# Redesigning one helix of a minibinder against an EF-hand protein

The target is an EF-hand domain-containing protein from Hamadaea, and its sequence is: MLTTEGRRLLTAKLDRRFDLLDVDGDGHLGARELDDLAMGIAAGFDVPLDAPTAVALRQAYARIWSELSQLDADGDGLISRGQYVDAWLREAEQPGLLADLVRTCAEAVAAVAGAEGDFYEPAFVRLQALSGAHPDQGAAAFARLDTDHDGMVSVAQFADAYVDFFTSENPTAPGNALFGRIEPW

The minibinder we started from has this sequence: GSDETLERLDREATELIEEVERIIREGRYGEDLLREFRRKYEAIAKGYDELVAVMKKILEDPADFMYFAFNALKAIKNMERVVNEYERALR

Backbone model:
Amino acid sequence: MLTTEGRRLLTAKLDRRFDLLDVDGDGHLGARELDDLAMGIAAGFDVPLDAPTAVALRQAYARIWSELSQLDADGDGLISRGQYVDAWLREAEQPGLLADLVRTCAEAVAAVAGAEGDFYEPAFVRLQALSGAHPDQGAAAFARLDTDHDGMVSVAQFADAYVDFFTSENPTAPGNALFGRIEPW
Amino acid sequence: GSDETLERLDREATELIEEVERIIREGRYGEDLLREFRRKYEAIAKGYDELVAVMKKILEDPADFMYFAFNALKAIKNMERVVNEYERALR
Repeated sequence: MLTTEGRRLLTAKLDRRFDLLDVDGDGHLGARELDDLAMGIAAGFDVPLDAPTAVALRQAYARIWSELSQLDADGDGLISRGQYVDAWLREAEQPGLLADLVRTCAEAVAAVAGAEGDFYEPAFVRLQALSGAHPDQGAAAFARLDTDHDGMVSVAQFADAYVDFFTSENPTAPGNALFGRIEPW
Repeated sequence: GSDETLERLDREATELIEEVERIIREGRYGEDLLREFRRKYEAIAKGYDELVAVMKKILEDPADFMYFAFNALKAIKNMERVVNEYERALR
């Protein structure tokens, strides 16, 4: 069971992520929004859409969508902000398939970004900007993930942070600012 | 300069979105209004596309450009959404 404070933190993070995914501002997400993001990341790193890494990334997002859409029995191919947040809060209470799919997605993103075991700041900041995060926020997020301060974030650390963004109640988790700063007081 | 162009485009995009939403609330529909909204949308979207092309050449840091391009796309897609909503309601 999530604590009140943990639920509030997770909701704030998930609302932020939803806002970035809902590019046209209609309050709903469909498979297209996730696929557009995957294609945009590949294009931003000059990876052709038929390259194995781009195909894998698109498939990773499609699998996440398949899981998210199973919670919307309306069958209209769209989920609302509330449905999106509720799906992830349920996952955070008992991490399972969605958490595993997000880890796989993070690894696919890293592969498209050219990370061969390690992420360096320029590629990381570029990736974050493609998702709507200001470069200063991307640099700050990188610094929080670089916990041993060696100028590199392993793909494993990146994947852990990505999962923590969606599932962790810890207010000091390094991944909390992965998609931009959550308003502290 | 480029800053003034961006500020103008952002203002025009906001004004178009607010105008279309207001006209929908007022229940005023017509092919003349749709044509006007599409014309404004296309002009503003073209302005964003031209500015993105300029900024791609000027901004040295790829992350700065990508952030700029993301926000331009968001503005274009928001305008497209409200004009499409008007068209669906008209038809």

Every structure and every verdict on binding in this talk was computed by a model; none was measured at the bench.

## Step 1: Asn78 to Lys

The Asn78 to Lys substitution was predicted to be neutral with respect to affinity for the target. Asn78 sat in the binder's third helix, where its side chain hydrogen-bonded to the backbone of the target's Val23 and rested against the target's Asp24, both in a loop. Lys78 kept the Asp24 contact but lost the hydrogen bond, and the binder's Arg81 no longer touched the target's Gly25. Perhaps the gain of a positive charge beside an acidic residue offset the lost hydrogen bond. The starting design remained the current lead.

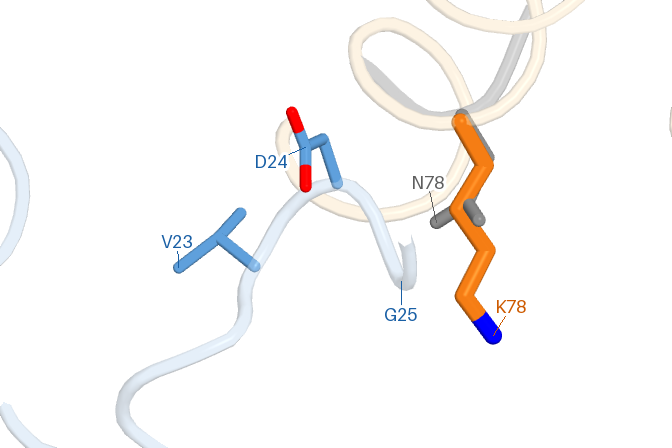
The binder's Asn78 to Lys change, with the old side chain in gray, the new one in orange, and the target's Val23, Asp24 and Gly25 in blue. Throughout, dashed lines are the polar contacts of just the one model drawn; a bond that most other predictions lack is treated as absent in the text.

## Step 2: Tyr67 to Phe with Phe70 to Leu

Compared with the current lead, Tyr67 to Phe together with Phe70 to Leu was predicted to reduce affinity for the target, and by a large margin. In the lead, the binder's Tyr67 lay against Gly132, Ala133, His134 and Pro135 of the target, while Phe70, on the same helix, covered Leu20, Ser131 and Gly132. With both changes in place, the model could not settle either new side chain on the target. One change removed a hydroxyl and the other an aromatic ring, and either loss might have mattered; the pair can't tell us which. The starting design stayed in front.

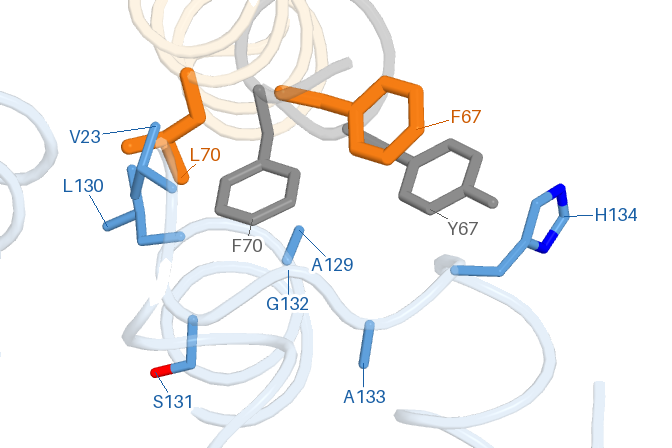
The binder's Tyr67 to Phe and Phe70 to Leu changes, with the target's Val23, Ala129, Leu130, Ser131, Gly132, Ala133 and His134.

## Step 3: Pro62 to Tyr with Lys74 to Tyr

Set against the current lead, Pro62 to Tyr with Lys74 to Tyr came out much worse in predicted binding. These two positions lie well apart on the third helix. Pro62 had touched the target's Arg126, a helix residue, and Lys74 had lain along Val23 in the target's loop. Neither tyrosine was given a dependable position. At 74, the change removed a positive charge from a neighborhood that includes the target's Asp19, Asp22 and Asp24, which may have hurt, though Tyr62 could equally have contributed. The lead was unchanged.

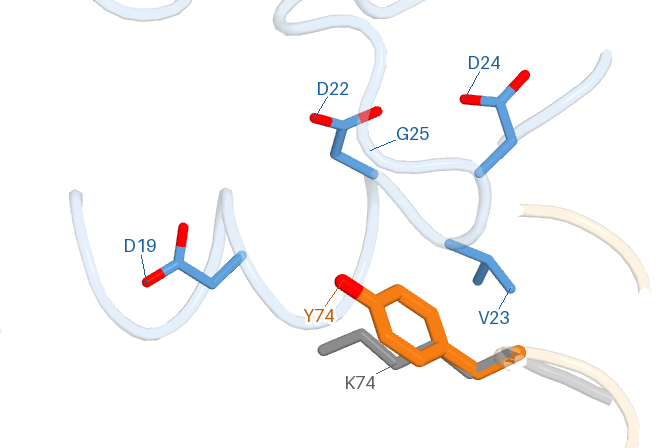
The binder's Lys74 to Tyr change, laid onto the earlier design's pose, with the target's Asp19, Asp22, Val23, Asp24 and Gly25.

## Step 4: Met66 to Asp with Lys77 to Tyr

The predicted binding call for Met66 to Asp with Lys77 to Tyr was a loss, plain but not among the largest. Met66 had nestled against the target's Gly44, Arg126 and Leu130. Asp66 formed a salt bridge with Arg126 and touched Ala129 and Leu130, but gave up Gly44. Farther along the helix, Tyr77 kept the contacts Lys77 had made, with Val23 and Asp24 of the target.

So here was a new salt bridge in a design that scored lower. One possible reason is that a small charged side chain suits a partly greasy surface less well than methionine does. The loss of the lysine's charge at 77 is also a candidate, and this step doesn't separate them. We kept the starting design.

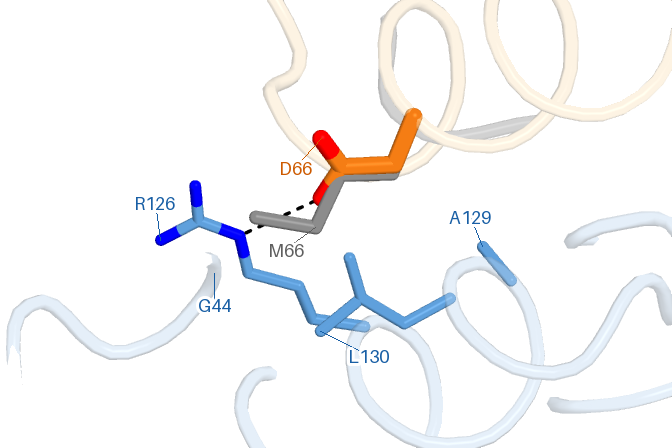
The binder's Met66 to Asp change, with the target's Gly44, Arg126, Ala129 and Leu130.

## Step 5: Lys74 to Ser

Per the model, Lys74 to Ser probably lowered affinity for the target, and sharply. This time position 74 changed alone. The lysine's contact was with the target's Val23; the serine had no reliable placement against the target at all. Serine is both shorter than lysine and uncharged, so it likely offered less reach toward Val23 and less attraction to the acidic residues nearby. The current lead was still the starting design, with Lys74 in place.

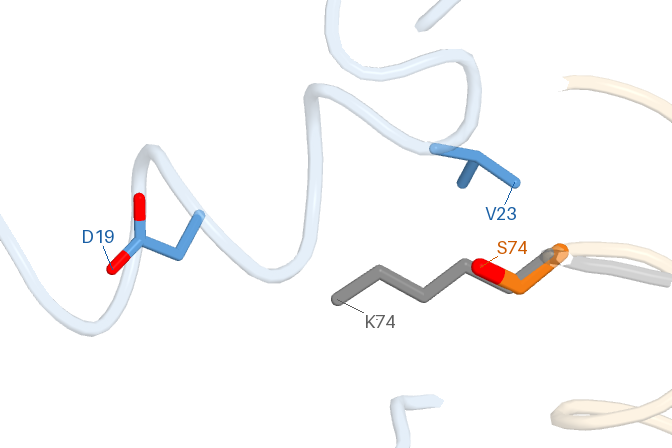
The binder's Lys74 to Ser change, laid onto the earlier design's pose, with the target's Asp19 and Val23.

## Step 6: Lys77 to Phe

With the current lead as the baseline, Lys77 to Phe was predicted to lower affinity for the target by a wide margin. Lys77 had rested on Val23 and Asp24 in the target's loop, one greasy residue and one acidic. The model found no trustworthy pose for Phe77. A plausible reading is that phenylalanine could suit the valine but, without a charge, had little to offer the aspartate. The change was not carried forward.

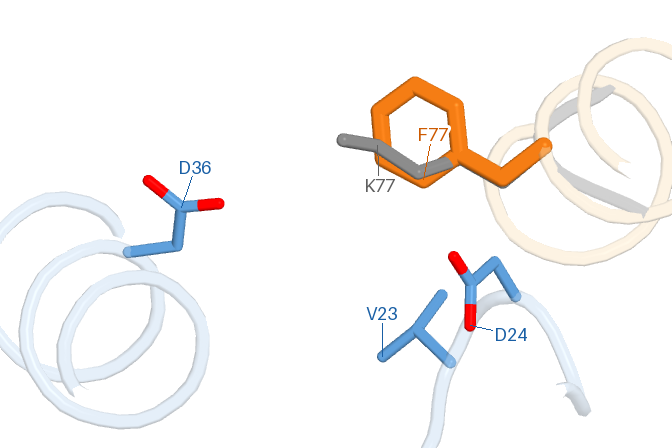
The binder's Lys77 to Phe change, laid onto the earlier design's pose, with the target's Val23, Asp24 and Asp36.

## Step 7: Pro62 to Val with Phe70 to Tyr

The Pro62 to Val and Phe70 to Tyr substitutions, made together, were predicted to reduce affinity for the target greatly. Before the change, Pro62 met the target's Arg126, and Phe70 sat against Leu20, Ser131 and Gly132. Afterward, neither Val62 nor Tyr70 had a confident position. Tyrosine keeps the ring of phenylalanine but adds a polar hydroxyl, which may have been unwelcome beside Leu20. Since Pro62 changed too, that remains a suspicion. The starting design held its place.

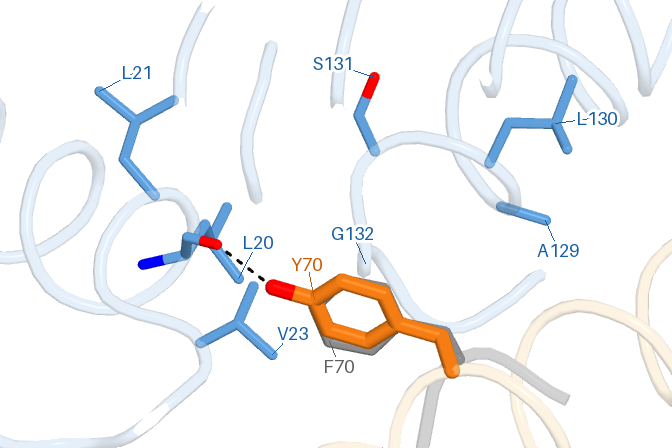
The binder's Phe70 to Tyr change, with the target's Leu20, Leu21, Val23, Ala129, Leu130, Ser131 and Gly132.

## Step 8: Tyr67 to His with Phe70 to Ile

Compared with the current lead, Tyr67 to His with Phe70 to Ile was predicted to weaken binding severely. We were back at the two neighboring aromatics of the third helix: Tyr67 against the target's Gly132 through Pro135, and Phe70 against Leu20, Ser131 and Gly132. Once again the replacements could not be placed with confidence. Histidine is a smaller, more polar ring, and isoleucine has no ring, so the pair probably lost greasy, aromatic surface. How the blame divides between them is unknown. The lead did not move.

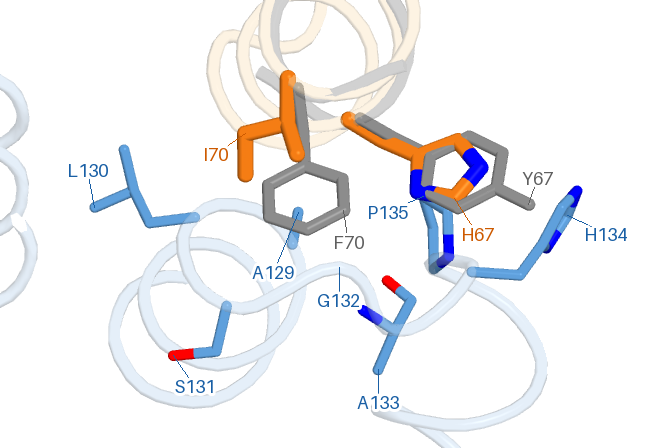
The binder's Tyr67 to His and Phe70 to Ile changes, laid onto the earlier design's pose, with the target's Ala129, Leu130, Ser131, Gly132, Ala133, His134 and Pro135.

## Step 9: Tyr67 to Glu with Phe70 to Asp

Logged against the current lead, Tyr67 to Glu with Phe70 to Asp was much worse in predicted affinity. The same two aromatic side chains, with the same target contacts, were now swapped for acids. Neither Glu67 nor Asp70 settled against the target in the model. Two negative charges had replaced two rings on a surface that includes Leu20, Ala133 and Pro135, and burying charge against such residues is generally costly. The step can't weigh one acid against the other. We carried on from the starting design.

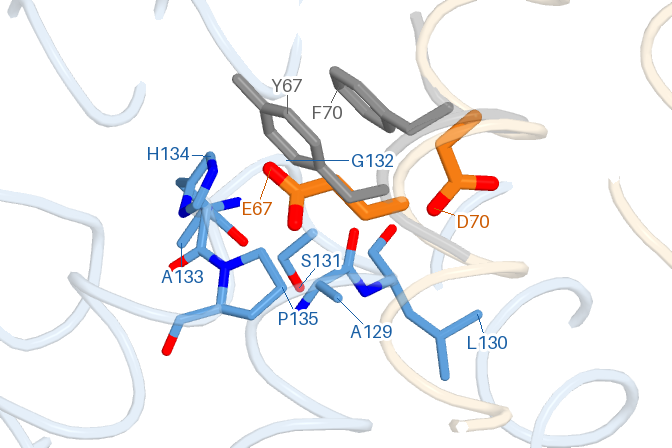
The binder's Tyr67 to Glu and Phe70 to Asp changes, laid onto the earlier design's pose, with the target's Ala129, Leu130, Ser131, Gly132, Ala133, His134 and Pro135.

## Step 10: Lys74 to Arg with Asn78 to Arg

The predicted binding call for Lys74 to Arg with Asn78 to Arg was a gain, and this pair became the current lead. Arg74 kept the old lysine's contact with the target's Val23 and added a side-chain hydrogen bond to the backbone of Asp19, although it also came near a like charge, the target's Arg16. Arg78 hydrogen-bonded through its side chain to the backbone of both Asp22 and Val23, where Asn78 had reached only Val23. It also touched Asp24 and Gly25.

Arginine is long, positively charged and rich in hydrogen-bonding groups, which likely suited this acidic loop. The two changes arrived together, so their shares of the gain are not known.

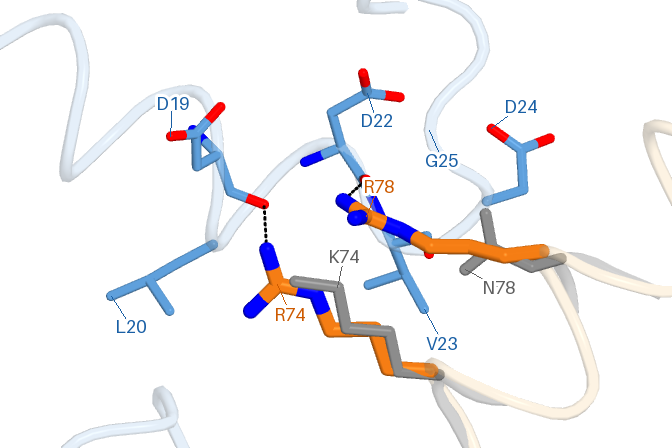
The binder's Lys74 to Arg and Asn78 to Arg changes, with the target's Asp19, Leu20, Asp22, Val23, Asp24 and Gly25.

## Step 11: Tyr67 to Met

Per the model, Tyr67 to Met probably lowered affinity for the target, and by a lot. Here position 67 changed on its own, in the new lead. Met67 still touched the target's His134 and Pro135, but the contacts with Gly132 and Ala133 were gone. Away from the change, the binder's Arg78 also lost its hydrogen bond to the backbone of Asp22. Methionine is greasy but has no aromatic ring, and it seems that greasiness alone was not enough here. The lead kept Tyr67.

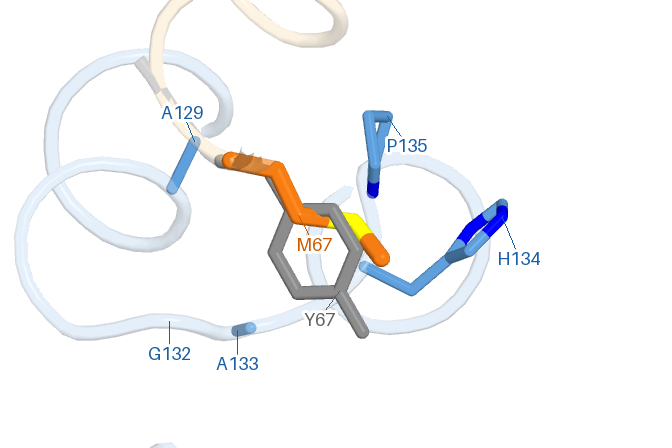
The binder's Tyr67 to Met change, with the target's Ala129, Gly132, Ala133, His134 and Pro135.

## Step 12: Arg78 to His

With the current lead as the baseline, Arg78 to His was predicted to lower affinity for the target, a plain loss. Arg78 had been holding the backbone of the target's Asp22 and Val23 through side-chain hydrogen bonds, with further contact to Asp24 and Gly25. His78 made only a marginal contact with Asp24. Histidine is shorter than arginine and often uncharged, which probably explains why so little of that network survived. Arg78 stayed.

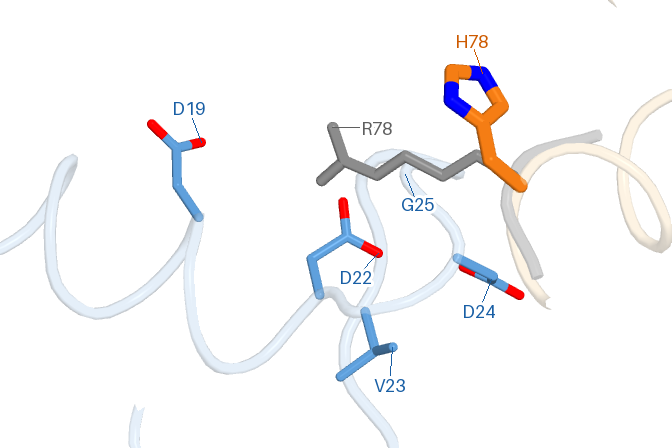
The binder's Arg78 to His change, with the target's Asp19, Asp22, Val23, Asp24 and Gly25.

## Step 13: Arg81 to Ile

The Arg81 to Ile substitution was predicted to reduce affinity for the target drastically. Arg81 lies farther along the third helix, where its side chain hydrogen-bonded to the backbone of the target's Asp24 and Gly25 and lay against Asp24, Gly25 and Asp26. Ile81 had no confident placement. Isoleucine can neither form those side-chain hydrogen bonds nor offer a positive charge to the two aspartates, and that likely accounts for much of the drop. The current lead went on unchanged.

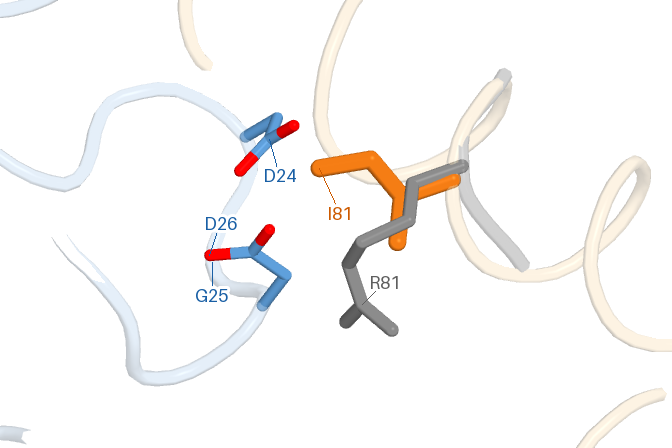
The binder's Arg81 to Ile change, laid onto the earlier design's pose, with the target's Asp24, Gly25 and Asp26.

## Step 14: Met66 to Tyr

Compared with the current lead, Met66 to Tyr was predicted to enhance affinity for the target, and it took over as the lead. Met66 had touched Gly44, Arg126 and Leu130 on the target. Tyr66 kept all three and added Ala129. The larger aromatic side chain probably covered more of this mixed surface, which has greasy residues alongside an arginine. From here on, the design carried Tyr66 as well as Arg74 and Arg78.

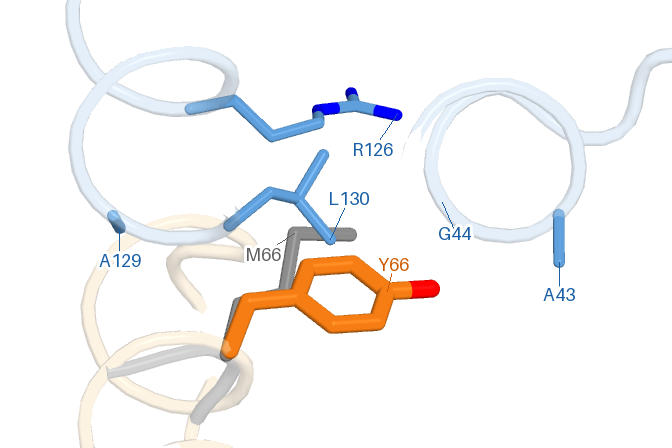
The binder's Met66 to Tyr change, with the target's Ala43, Gly44, Arg126, Ala129 and Leu130.

## Step 15: Pro62 to Gly

Logged against the current lead, Pro62 to Gly came out equivalent in predicted affinity. Pro62 had rested on the target's Arg126, and Gly62, with no side chain to speak of, held no steady contact. Nearby, the backbone of the binder's Asp61 picked up a hydrogen bond to Arg126, while Asp61 also came close to a like charge, the target's Asp46. Arg81 touched Gly25. These small gains and losses may simply have balanced. The lead kept Pro62.

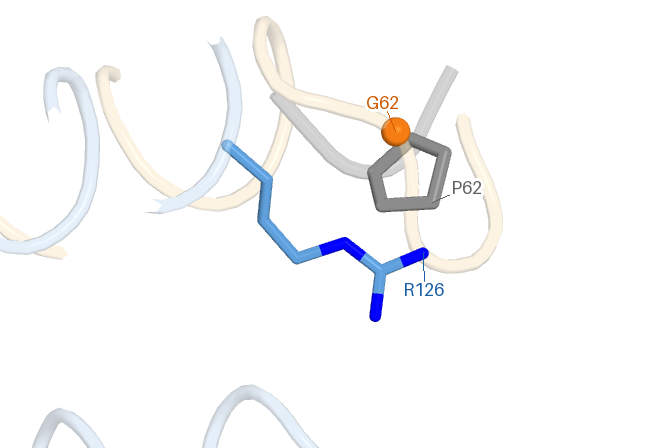
The binder's Pro62 to Gly change, with the target's Arg126.

## Step 16: Ala63 to Ser

The predicted binding call for Ala63 to Ser was no change. Ala63 sat against the target's Val125 and Pro135. Ser63 held both contacts, and its side chain added a hydrogen bond to the backbone of Arg126. The contacts alone don't explain why an extra hydrogen bond brought no predicted benefit; perhaps the cost of burying a polar group cancelled it. Ala63 remained in the lead.

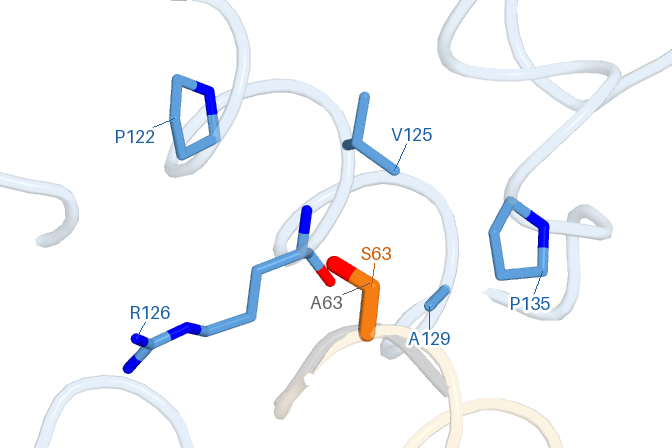
The binder's Ala63 to Ser change, with the target's Pro122, Val125, Arg126, Ala129 and Pro135.

## Step 17: Ala63 to Ile with Tyr67 to Asp

Per the model, Ala63 to Ile with Tyr67 to Asp probably lowered affinity for the target, again by a large amount. Ala63 had its contacts with Val125 and Pro135, and Tyr67 its contacts with Gly132, Ala133, His134 and Pro135. Neither replacement was placed with confidence. Aspartate swapped a broad ring for a small negative charge, a likely source of trouble, but the bulkier isoleucine might also have crowded its site. The lead stood.

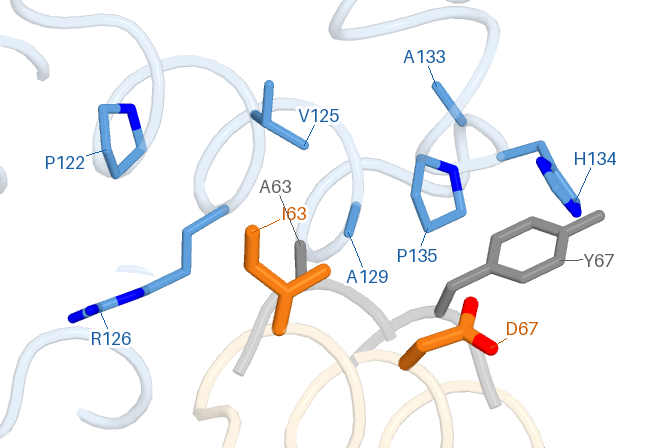
The binder's Ala63 to Ile and Tyr67 to Asp changes, with the target's Pro122, Val125, Arg126, Ala129, Ala133, His134 and Pro135.

## Step 18: Asp64 to Glu

With the current lead as the baseline, Asp64 to Glu was predicted to keep affinity for the target where it was. Asp64, also on the third helix, only grazed the target's Pro135, and Glu64 did the same. The charge was preserved and the side chain grew slightly, at a position with little contact to gain or lose. The change was not carried forward.

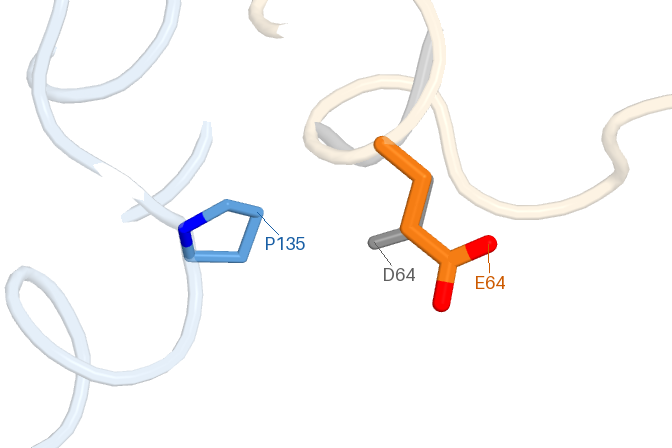
The binder's Asp64 to Glu change, with the target's Pro135.

## The design that came through

The overall best was the lead from step 14, the starting design with Met66 to Tyr, Lys74 to Arg and Asn78 to Arg. It was predicted to bind far better than the start, with a confidently modelled interface. In that final model, Arg74 touched Val23 but no longer showed its hydrogen bond to Asp19, so that contact deserves some caution.

The final binder sequence is: GSDETLERLDREATELIEEVERIIREGRYGEDLLREFRRKYEAIAKGYDELVAVMKKILEDPADFYYFAFNALRAIKRMERVVNEYERALR

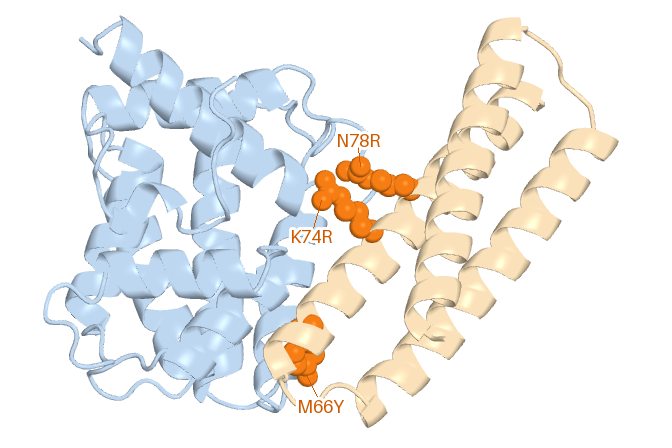
The whole final complex, with the target in pale blue, the binder in pale orange, and the side chains that differ from the start, Tyr66, Arg74 and Arg78, as orange spheres.

## What this target wants from a binder

The predictions favor one helix that does two jobs. One part presents aromatic and greasy side chains to the target's helices and the 132 to 134 loop; the other presents long, positive side chains to the acidic loop from Asp22 to Asp26.

In the first part, position 67 favors tyrosine. Methionine alone cost a great deal, and phenylalanine, histidine, glutamate and aspartate all appeared in much weaker pairs. Phenylalanine at 70 looks worth keeping, but it never changed alone, so the evidence is indirect. Position 66 favors a large aromatic such as tyrosine; aspartate there did poorly, though alongside another change. Position 63 tolerates alanine or serine, with isoleucine in doubt. Position 62 tolerates glycine, so its proline seems dispensable, and position 64 matters little.

In the second part, position 74 favors lysine or arginine, and serine was a large loss. Position 77 favors lysine over phenylalanine. At 78, arginine looks best: histidine was worse, and lysine merely matched the original asparagine. Arginine at 81 appears essential by prediction, at least against isoleucine.

What to avoid follows from this: acids in place of the aromatics, and short or uncharged side chains facing the acidic loop. And as step 4 showed, a new salt bridge does not guarantee a better predicted design.